What makes a better nanobody against an XRE family regulator

Target, an XRE family transcriptional regulator from Curtobacterium: MTADALDVRAELRALIERRSATLEVIAQTTGISESTLSAYLYGPGTEHQGLTALGTGLTPDESQRLAVLAAMLAAAPSVPDDDRVRGILEALTQASGLTVANIASLTGIAESDLDAFTNDPTGVSAAVKYSIATRTSFLVNAVNLATPRH

Starting nanobody, numbered sequentially along the chain: QVQLQESGGGLVQAGGSLRVSCAASGRLPLDAIEAWFRQAPGKEREFLAAMFLFGGTAYGDSVRGRFTISRDYAKNSVDLQLDGLRPEDTAVYYCAAYERRPGSTSLFSYPYWGQGTQVTVSS

The predicted pose of the binder on its target:
């Protein structure tokens, strides 16, 4: 049963083997020391240890963060660019409640260009798409910084 | 503090379906990573699915093709549709959200967890 759980070690080892990420980058991203992470991935007794096993060198929280990271790095790059930008616009309008007019004003992008992109991105020029992607991503950061948390 | 609460668990026969939901008590950052895990008695907590701002989703190998994660903005929830359930899917299902807090030196912050919802699949 534990062999059928998310195989974080195998996925992270594969990313390192094919040079999609380095041990150093994974350690920096997760806040787990490089030596601790190296022992987890390559050390003695690395087969079939559970996330709840104490004394493996990782806390349960660290193990679970690695699982989320492994999933993100393995799957997320395949999302088409237009779908990523649609997701950002959807979050800005549906989760934060900004109108398209608000987004246009805050980003300097024409409301008609935002509408055209939402309706059919294949009819929107690459230059306009680039502006939408970069400026709405920046707006997400601004909304996140202003959002109360606690 | 934002609180997560799972619902929708229950008893179901093998081959059946359930939908579990994770409602948040307040706003998470737009780029929070929302995820589902499960834990059977005596087993490791297992990654099931995650949802990312850019619209991407990811699934654990054991549930790929059978479970679907989705967001419901009207309910402020992230749901996991559990199809083709098997007795080995019996577990407590937990939702989690990951965010980077202001002032943190880590790119990943401390997760929020719900209390879990029991799913039991009879043969």
């Amino acid at each position: 049963m534990t062999a059928d759980a998310l195989d974080v070690r195998a996925e992270l080892r594969a990313l390192i083997e094919r040079r999609s990420a380095t041990l150093e980058v994974i350690a920096q991203t997760t806040g787990i020391s490089e030596s601790t992470l190296s022992a987890y991935l390559y050390g003695p007794g690395t087969e079939h240890q559970g996330l709840t096993a104490l004394g493996t060198g990782l806390t349960p929280d660290e193990s679970q963060r690695l699982a989320v990271l492994a999933a993100m790095l393995a799957a997320a790059p395949s999302v088409p660019d237009d779908d990523r930008v649609r997701g950002i616009l959807e979050a800005l309008t549906q989760a934060s409640g900004l109108t398209v007019a608000n987004i246009a004003s805050l980003t300097g992008i024409a409301e008609s260009d935002l509408d055209a992109f939402t309706n059919d991105p294949t009819g929107v020029s690459a230059a306009v798409k680039y502006s939408i992607a970069t400026r709405t991503s920046f707006l997400v950061n601004a909304v996140n910084l202003a959002t109360p948390r606690h | 503090q934002v609180q997560l609460q799972e619902s929708g668990g229950g008893l179901v026969q093998a081959g059946g379906s359930l939908r579990v939901s994770c409602a948040a008590s307040g706003r998470l950052p737009l780029d929070a990573i929302e995820a589902w895990f499960r834990q059977a008695p005596g087993k490791e907590r297992e990654f099931l699915a995650a949802m990312f701002l850019f619209g991407g989703t990811a699934y654990g190998d054991s549930v790929r093709g059978r479970f679907t994660i989705s967001r419901d903005y009207a309910k402020n929830s992230v749901d996991l549709q559990l199809d083709g359930l098997r007795p080995e899917d019996t577990a407590v299902y937990y939702c989690a959200a990951y965010e980077r807090r202001p002032g943190s030196t880590s790119l990943f912050s401390y997760p929020y967890w719900g209390q879990g919802t029991q799913v039991t699949v009879s043969s």

All structures and binding outcomes here are predictions, with no measurements behind them.

Design 1. What does P29S+S106R, in CDR1 and CDR3, do to the starting binder? Result: Computed binding goes up, and this design becomes the incumbent. P29 lies against target R149, whereas S29 meets target N144, and binder R27 gains a backbone hydrogen bond to R149. S106 only grazes target T29, T30 and G31, and R106 has no lasting contact. A more flexible CDR1 may settle better, but neither edit can be credited alone.

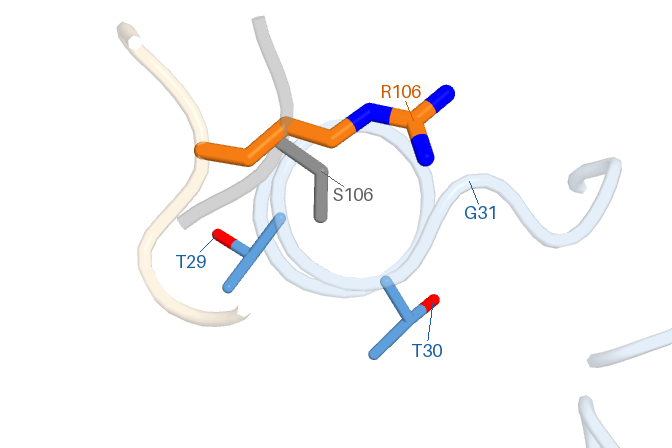
S106R beside target T29, T30 and G31, with the old side chain gray, the new one orange and target residues blue. Throughout, dashed lines are the polar contacts of just the one model drawn; a bond that most other predictions lack is treated as absent in the text.

Design 2. How does I33M in CDR1 compare with the incumbent? Result: The predicted effect is strongly negative. I33 rests against target V68, but M33 finds no stable partner. The pose shifts, and binder R27, L53 and A58 lose their contacts with target R149, I88 and A71, respectively. Methionine is also hydrophobic, so the compact, branched shape of isoleucine probably matters.

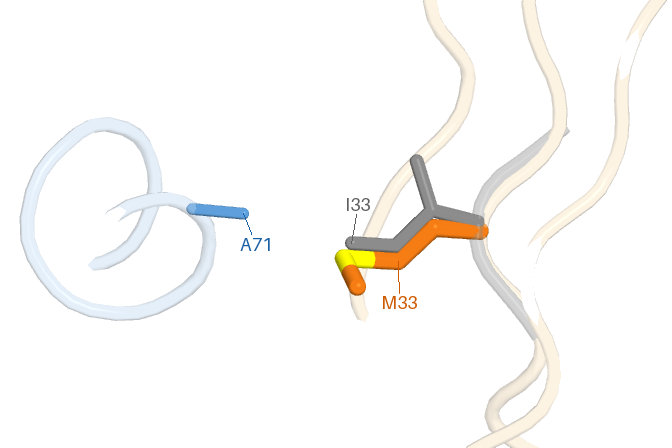
I33M near target A71, with the old binder laid onto the new pose.

Design 3. What follows from the CDR1 edit L30E? Result: By the model, this design is far less likely to bind. L30 nestles against target V140 and V143, and its backbone hydrogen-bonds to target N144. With E30, no reliable pose emerges. A likely reason is the cost of stripping water from a charged group to place it against nonpolar side chains.

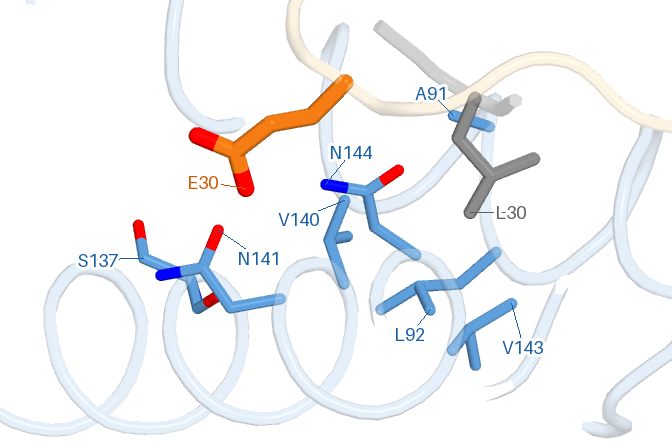
L30E with target A91, L92, V140, V143 and N144 among its neighbours.

Design 4. How does L30F fare at the same position? Result: Computed binding goes down sharply. F30 keeps leucine's contacts and adds target A95 and S96, while binder I33 reaches target M72. However, binder R27 loses its hydrogen bond to target R149, and binder F52 and L53 leave target A71 and I88. The larger ring seems to disturb the surrounding loops, so extra contacts need not mean a better fit.

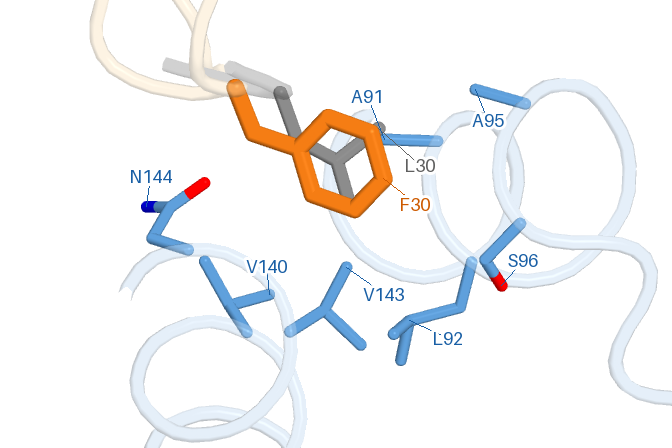
L30F near target A95, S96, V140, V143 and N144.

Design 5. What happens with L30F+Y59V, which includes a CDR2 edit? Result: The pair is predicted to diminish binding. F30 retains target V140 and the backbone bond to N144 but loses V143. Y59 shares a backbone hydrogen bond with target L6, whereas V59 makes no steady contact. The setback is smaller than with L30F alone, which these contacts do not explain.

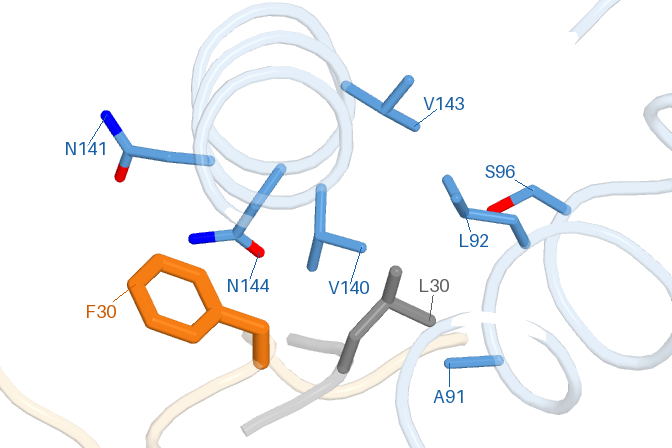
L30F in the paired design, near target V140, V143 and N144.

Design 6. What is the effect of P111E in CDR3? Result: The predicted effect is positive, making this the new incumbent. P111 has no persistent contact, while E111 lies against target R65 and forms a salt bridge with it. Binder F108 also gains target T30. The attraction to R65 apparently outweighs any repulsion from the nearby, negatively charged target D61.

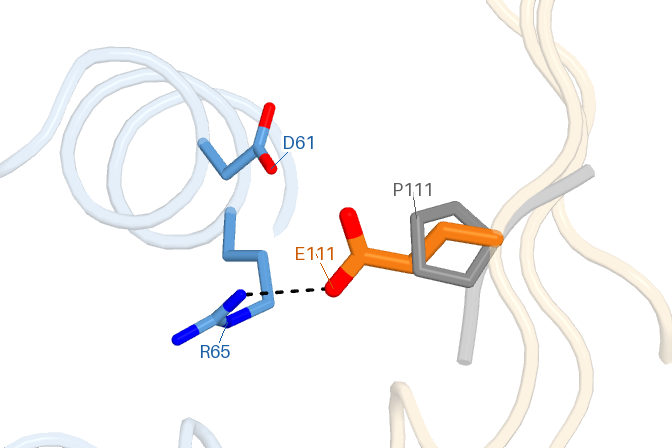
P111E beside target D61 and R65.

Design 7. Does L53F in CDR2 change the prediction? Result: Computed binding is essentially unchanged, and the incumbent stays. Both L53 and F53 touch target I88 and V140. This hydrophobic site seems to have room for a ring, without rewarding the added bulk.

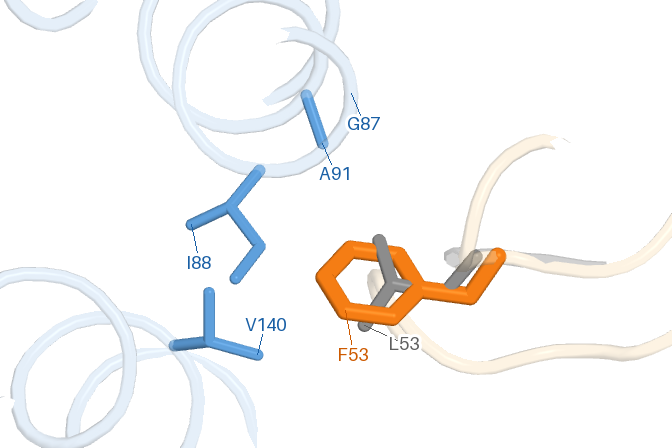
L53F near target G87, I88, A91 and V140.

Design 8. What comes of S29P+F54G, in CDR1 and CDR2? Result: The predicted effect is neutral, so neither edit is kept. F54 covers target M72, A76, V79 and R84, while G54 only brushes the last two. P29 sits against target N144, which S29 just skims in the incumbent. Binder R27 gains target T147, and binder R106 approaches the like-charged target R65. The ring may be dispensable here, or the edits may offset each other.

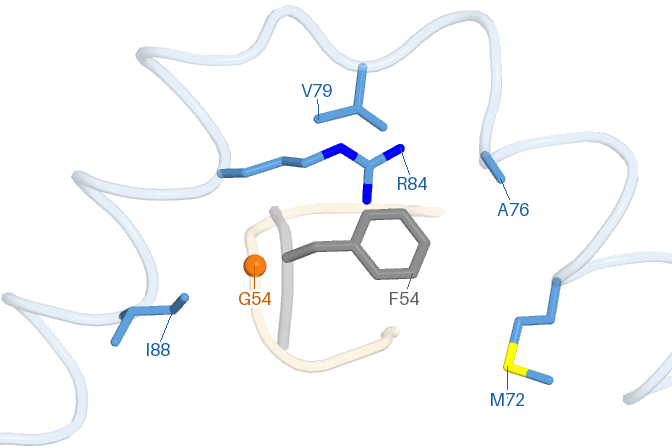
F54G near target M72, A76, V79, R84 and I88.

Design 9. And what does F54Y do by itself? Result: By the model, this design is about as likely to bind as the incumbent, which remains. Y54 keeps target R84 but trades M72, A76 and V79 for I88. Together with the glycine design, this suggests that position 54 does not depend on one exact fit.

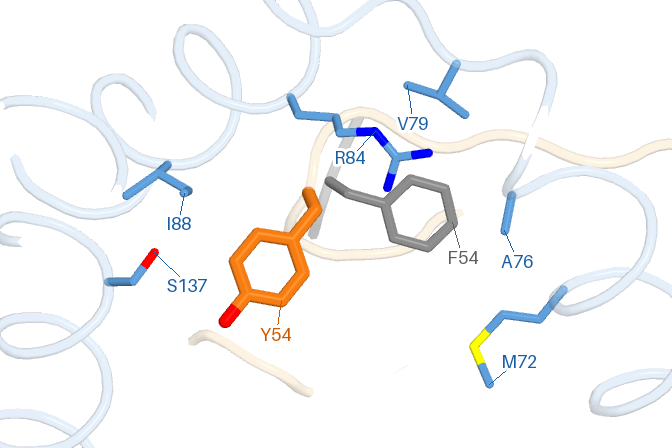
F54Y near target M72, A76, V79, R84 and I88.

Design 10. How does E111Y in CDR3 perform? Result: Computed binding goes down. Y111 still touches target R65 and removes the like-charge pairing with target D61, but it cannot form the salt bridge. Binder F54 and F108 lose target M72 and T30, although binder R27 gains target T147. Since glutamate outperforms both proline and tyrosine, its charge is probably what counts.

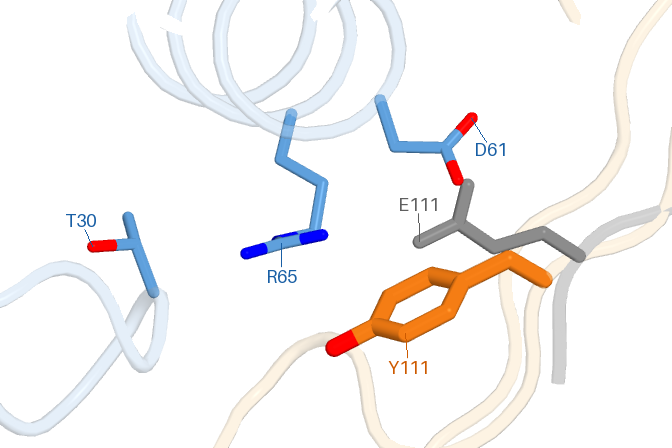
E111Y near target T30, D61 and R65.

Design 11. What does the model make of Y98P, at the start of CDR3? Result: The edit is predicted to diminish binding severely. Y98 leans on target V68, and the P98 design has no dependable pose. Proline removes the aromatic ring and the backbone NH while restricting the chain's geometry, so it may disrupt both the contact and the base of the loop.

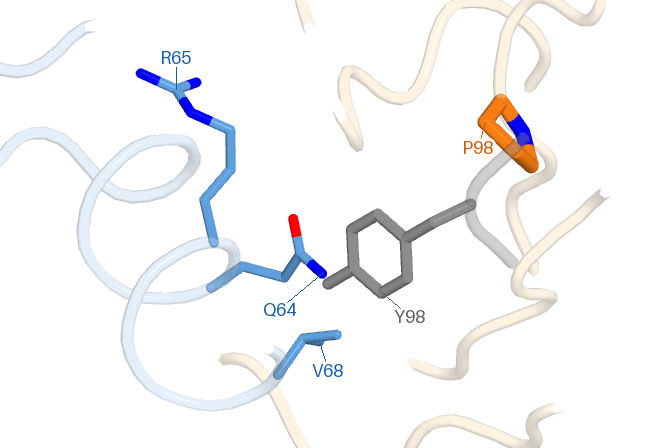
Y98P near target Q64, R65 and V68.

Design 12. What is the outcome of I33R in CDR1? Result: The design is much less likely to bind, by the model. I33 contacts target V68, while with R33 the binder cannot be placed with confidence. A long, charged side chain is presumably a poor match for this nonpolar surface. As methionine also fares badly, length may be a problem as well as charge.

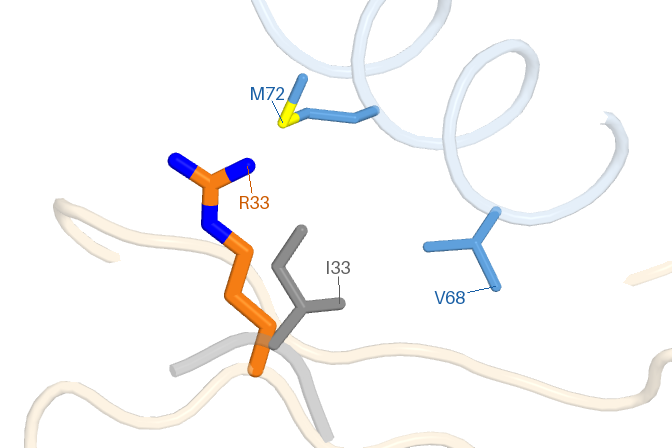
I33R near target V68 and M72, with the variant laid onto the earlier design's pose.

Design 13. How does G55V in CDR2 affect the binder? Result: It is predicted to boost binding, and the design takes over as incumbent. G55 has no regular partner, whereas V55 rests against target D83. Binder F52 gains target A76, and binder F54 leaves target M72 for G87 and I88. Binder I33 and L53 lose target V68 and I88. Valine may help by adding contact surface and steering the loop into a different fit.

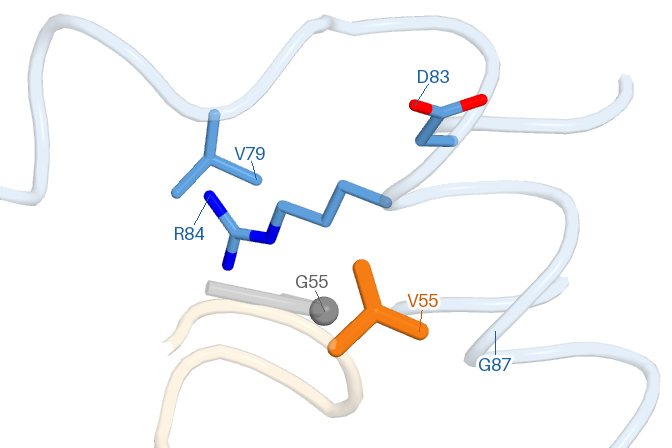
G55V near target V79, D83, R84 and G87.

Design 14. Where does the CDR2 edit A58L lead? Result: The predicted effect is large and negative. A58 meets target A71, and L58 extends to M72 and A75 as well. Binder F47 loses target A67, and binder F52 loses target A75 and A76, although binder I33 and L53 regain earlier partners. Leucine probably acts as a wedge where the binder needs to lie close to the target helix.

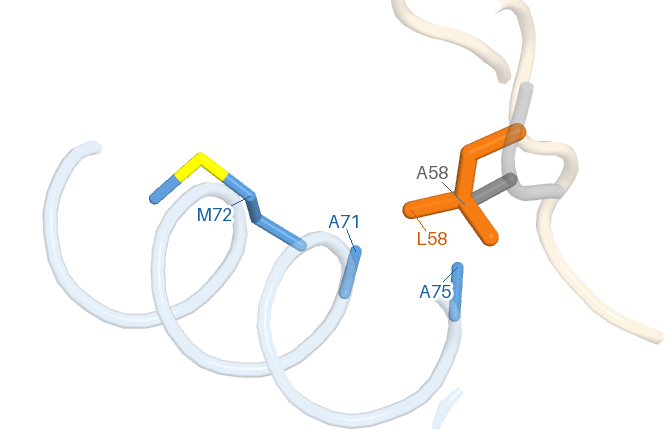
A58L beside target A71, M72 and A75.

Design 15. What does D31G do in CDR1? Result: Computed binding holds about level, and the edit is not carried forward. D31 hydrogen-bonds to target N144, while G31 makes no lasting contact. That bond appears to contribute little, perhaps because water can satisfy the same polar groups.

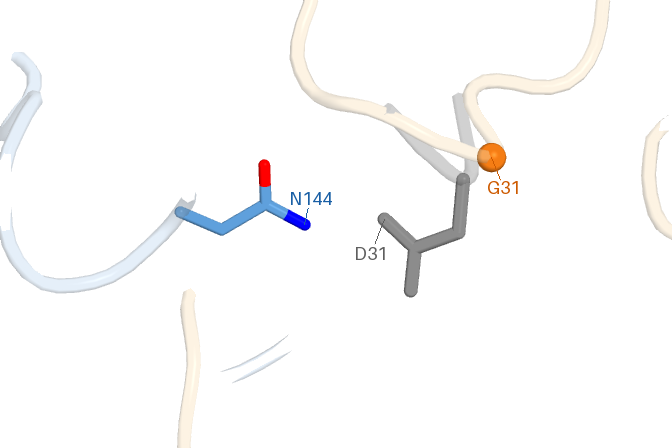
D31G beside target N144.

Design 16. How does F108K in CDR3 turn out? Result: Computed binding goes down. F108 lies among target T30, R65, V68 and L69, and K108 holds none of them. Binder L30 and R106 lose target S96 and G31, while binder R101 hydrogen-bonds to the backbone of target T147 and nears the like-charged R149. Lysine lacks the ring's broad nonpolar face, and target R65 may repel it.

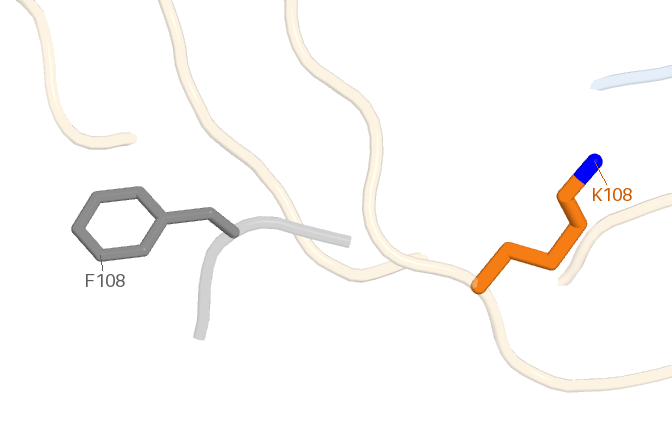
F108K, with the old binder laid onto the new pose and no target residue close enough to draw.

Design 17. What about V55E in CDR2? Result: The predicted effect is negative. V55 touches target D83, whereas E55 lies against target M72 and A76. Binder F52 slides from target A75 and A76 to V68 and A71, and binder I33 swaps target M72 for V68. Repulsion from target D83 may drive this rearrangement, which would fit the model's preference for valine here.

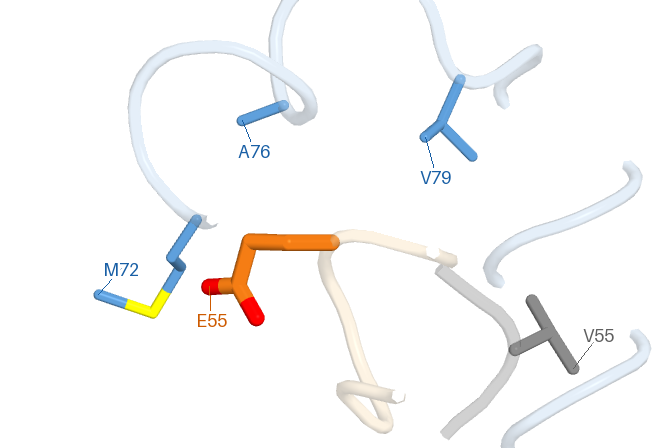
V55E near target M72, A76 and V79, with the old binder laid onto the new pose.

The best overall is design 13, carrying P29S+S106R+G55V+P111E. Its computed binding is far above that of the starting nanobody, and its interface is predicted with confidence.

Final sequence: QVQLQESGGGLVQAGGSLRVSCAASGRLSLDAIEAWFRQAPGKEREFLAAMFLFVGTAYGDSVRGRFTISRDYAKNSVDLQLDGLRPEDTAVYYCAAYERRPGSTRLFSYEYWGQGTQVTVSS

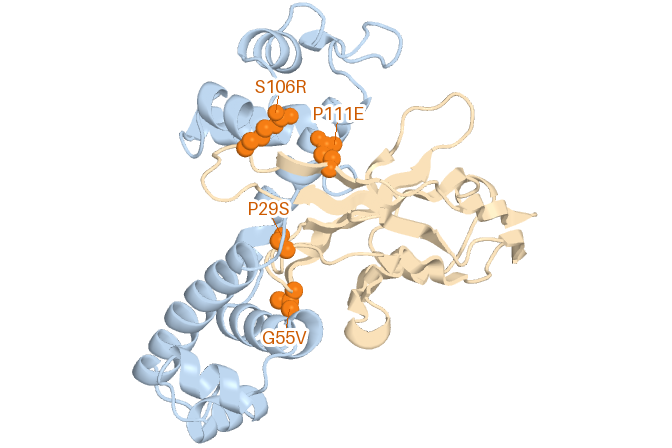
The final complex, with the target pale blue, the binder pale orange and side chains that differ from the start as orange spheres.

The predictions favor a binder that covers the target's nonpolar helical surfaces with closely fitting side chains. They prefer leucine at binder position 30 against target V140 and V143, isoleucine at 33 near V68 and M72, and a small alanine at 58 against A71. Aromatic binder residues Y98 and F108 suit the surface around target V68. Binder F37, F47, F52 and Y73 also line the interface, though no edit tests them.

The model also favors glutamate at binder position 111, paired with target R65, and valine at 55, beside target D83. Binder S29 and R106 help as a pair, with their separate roles unresolved. Positions 31, 53 and 54 tolerate the edits tried. The predictions argue against charged side chains at binder positions 30, 33, 55 and 108, longer or bulkier ones at 30, 33 and 58, proline at 98, and giving up the salt bridge at 111.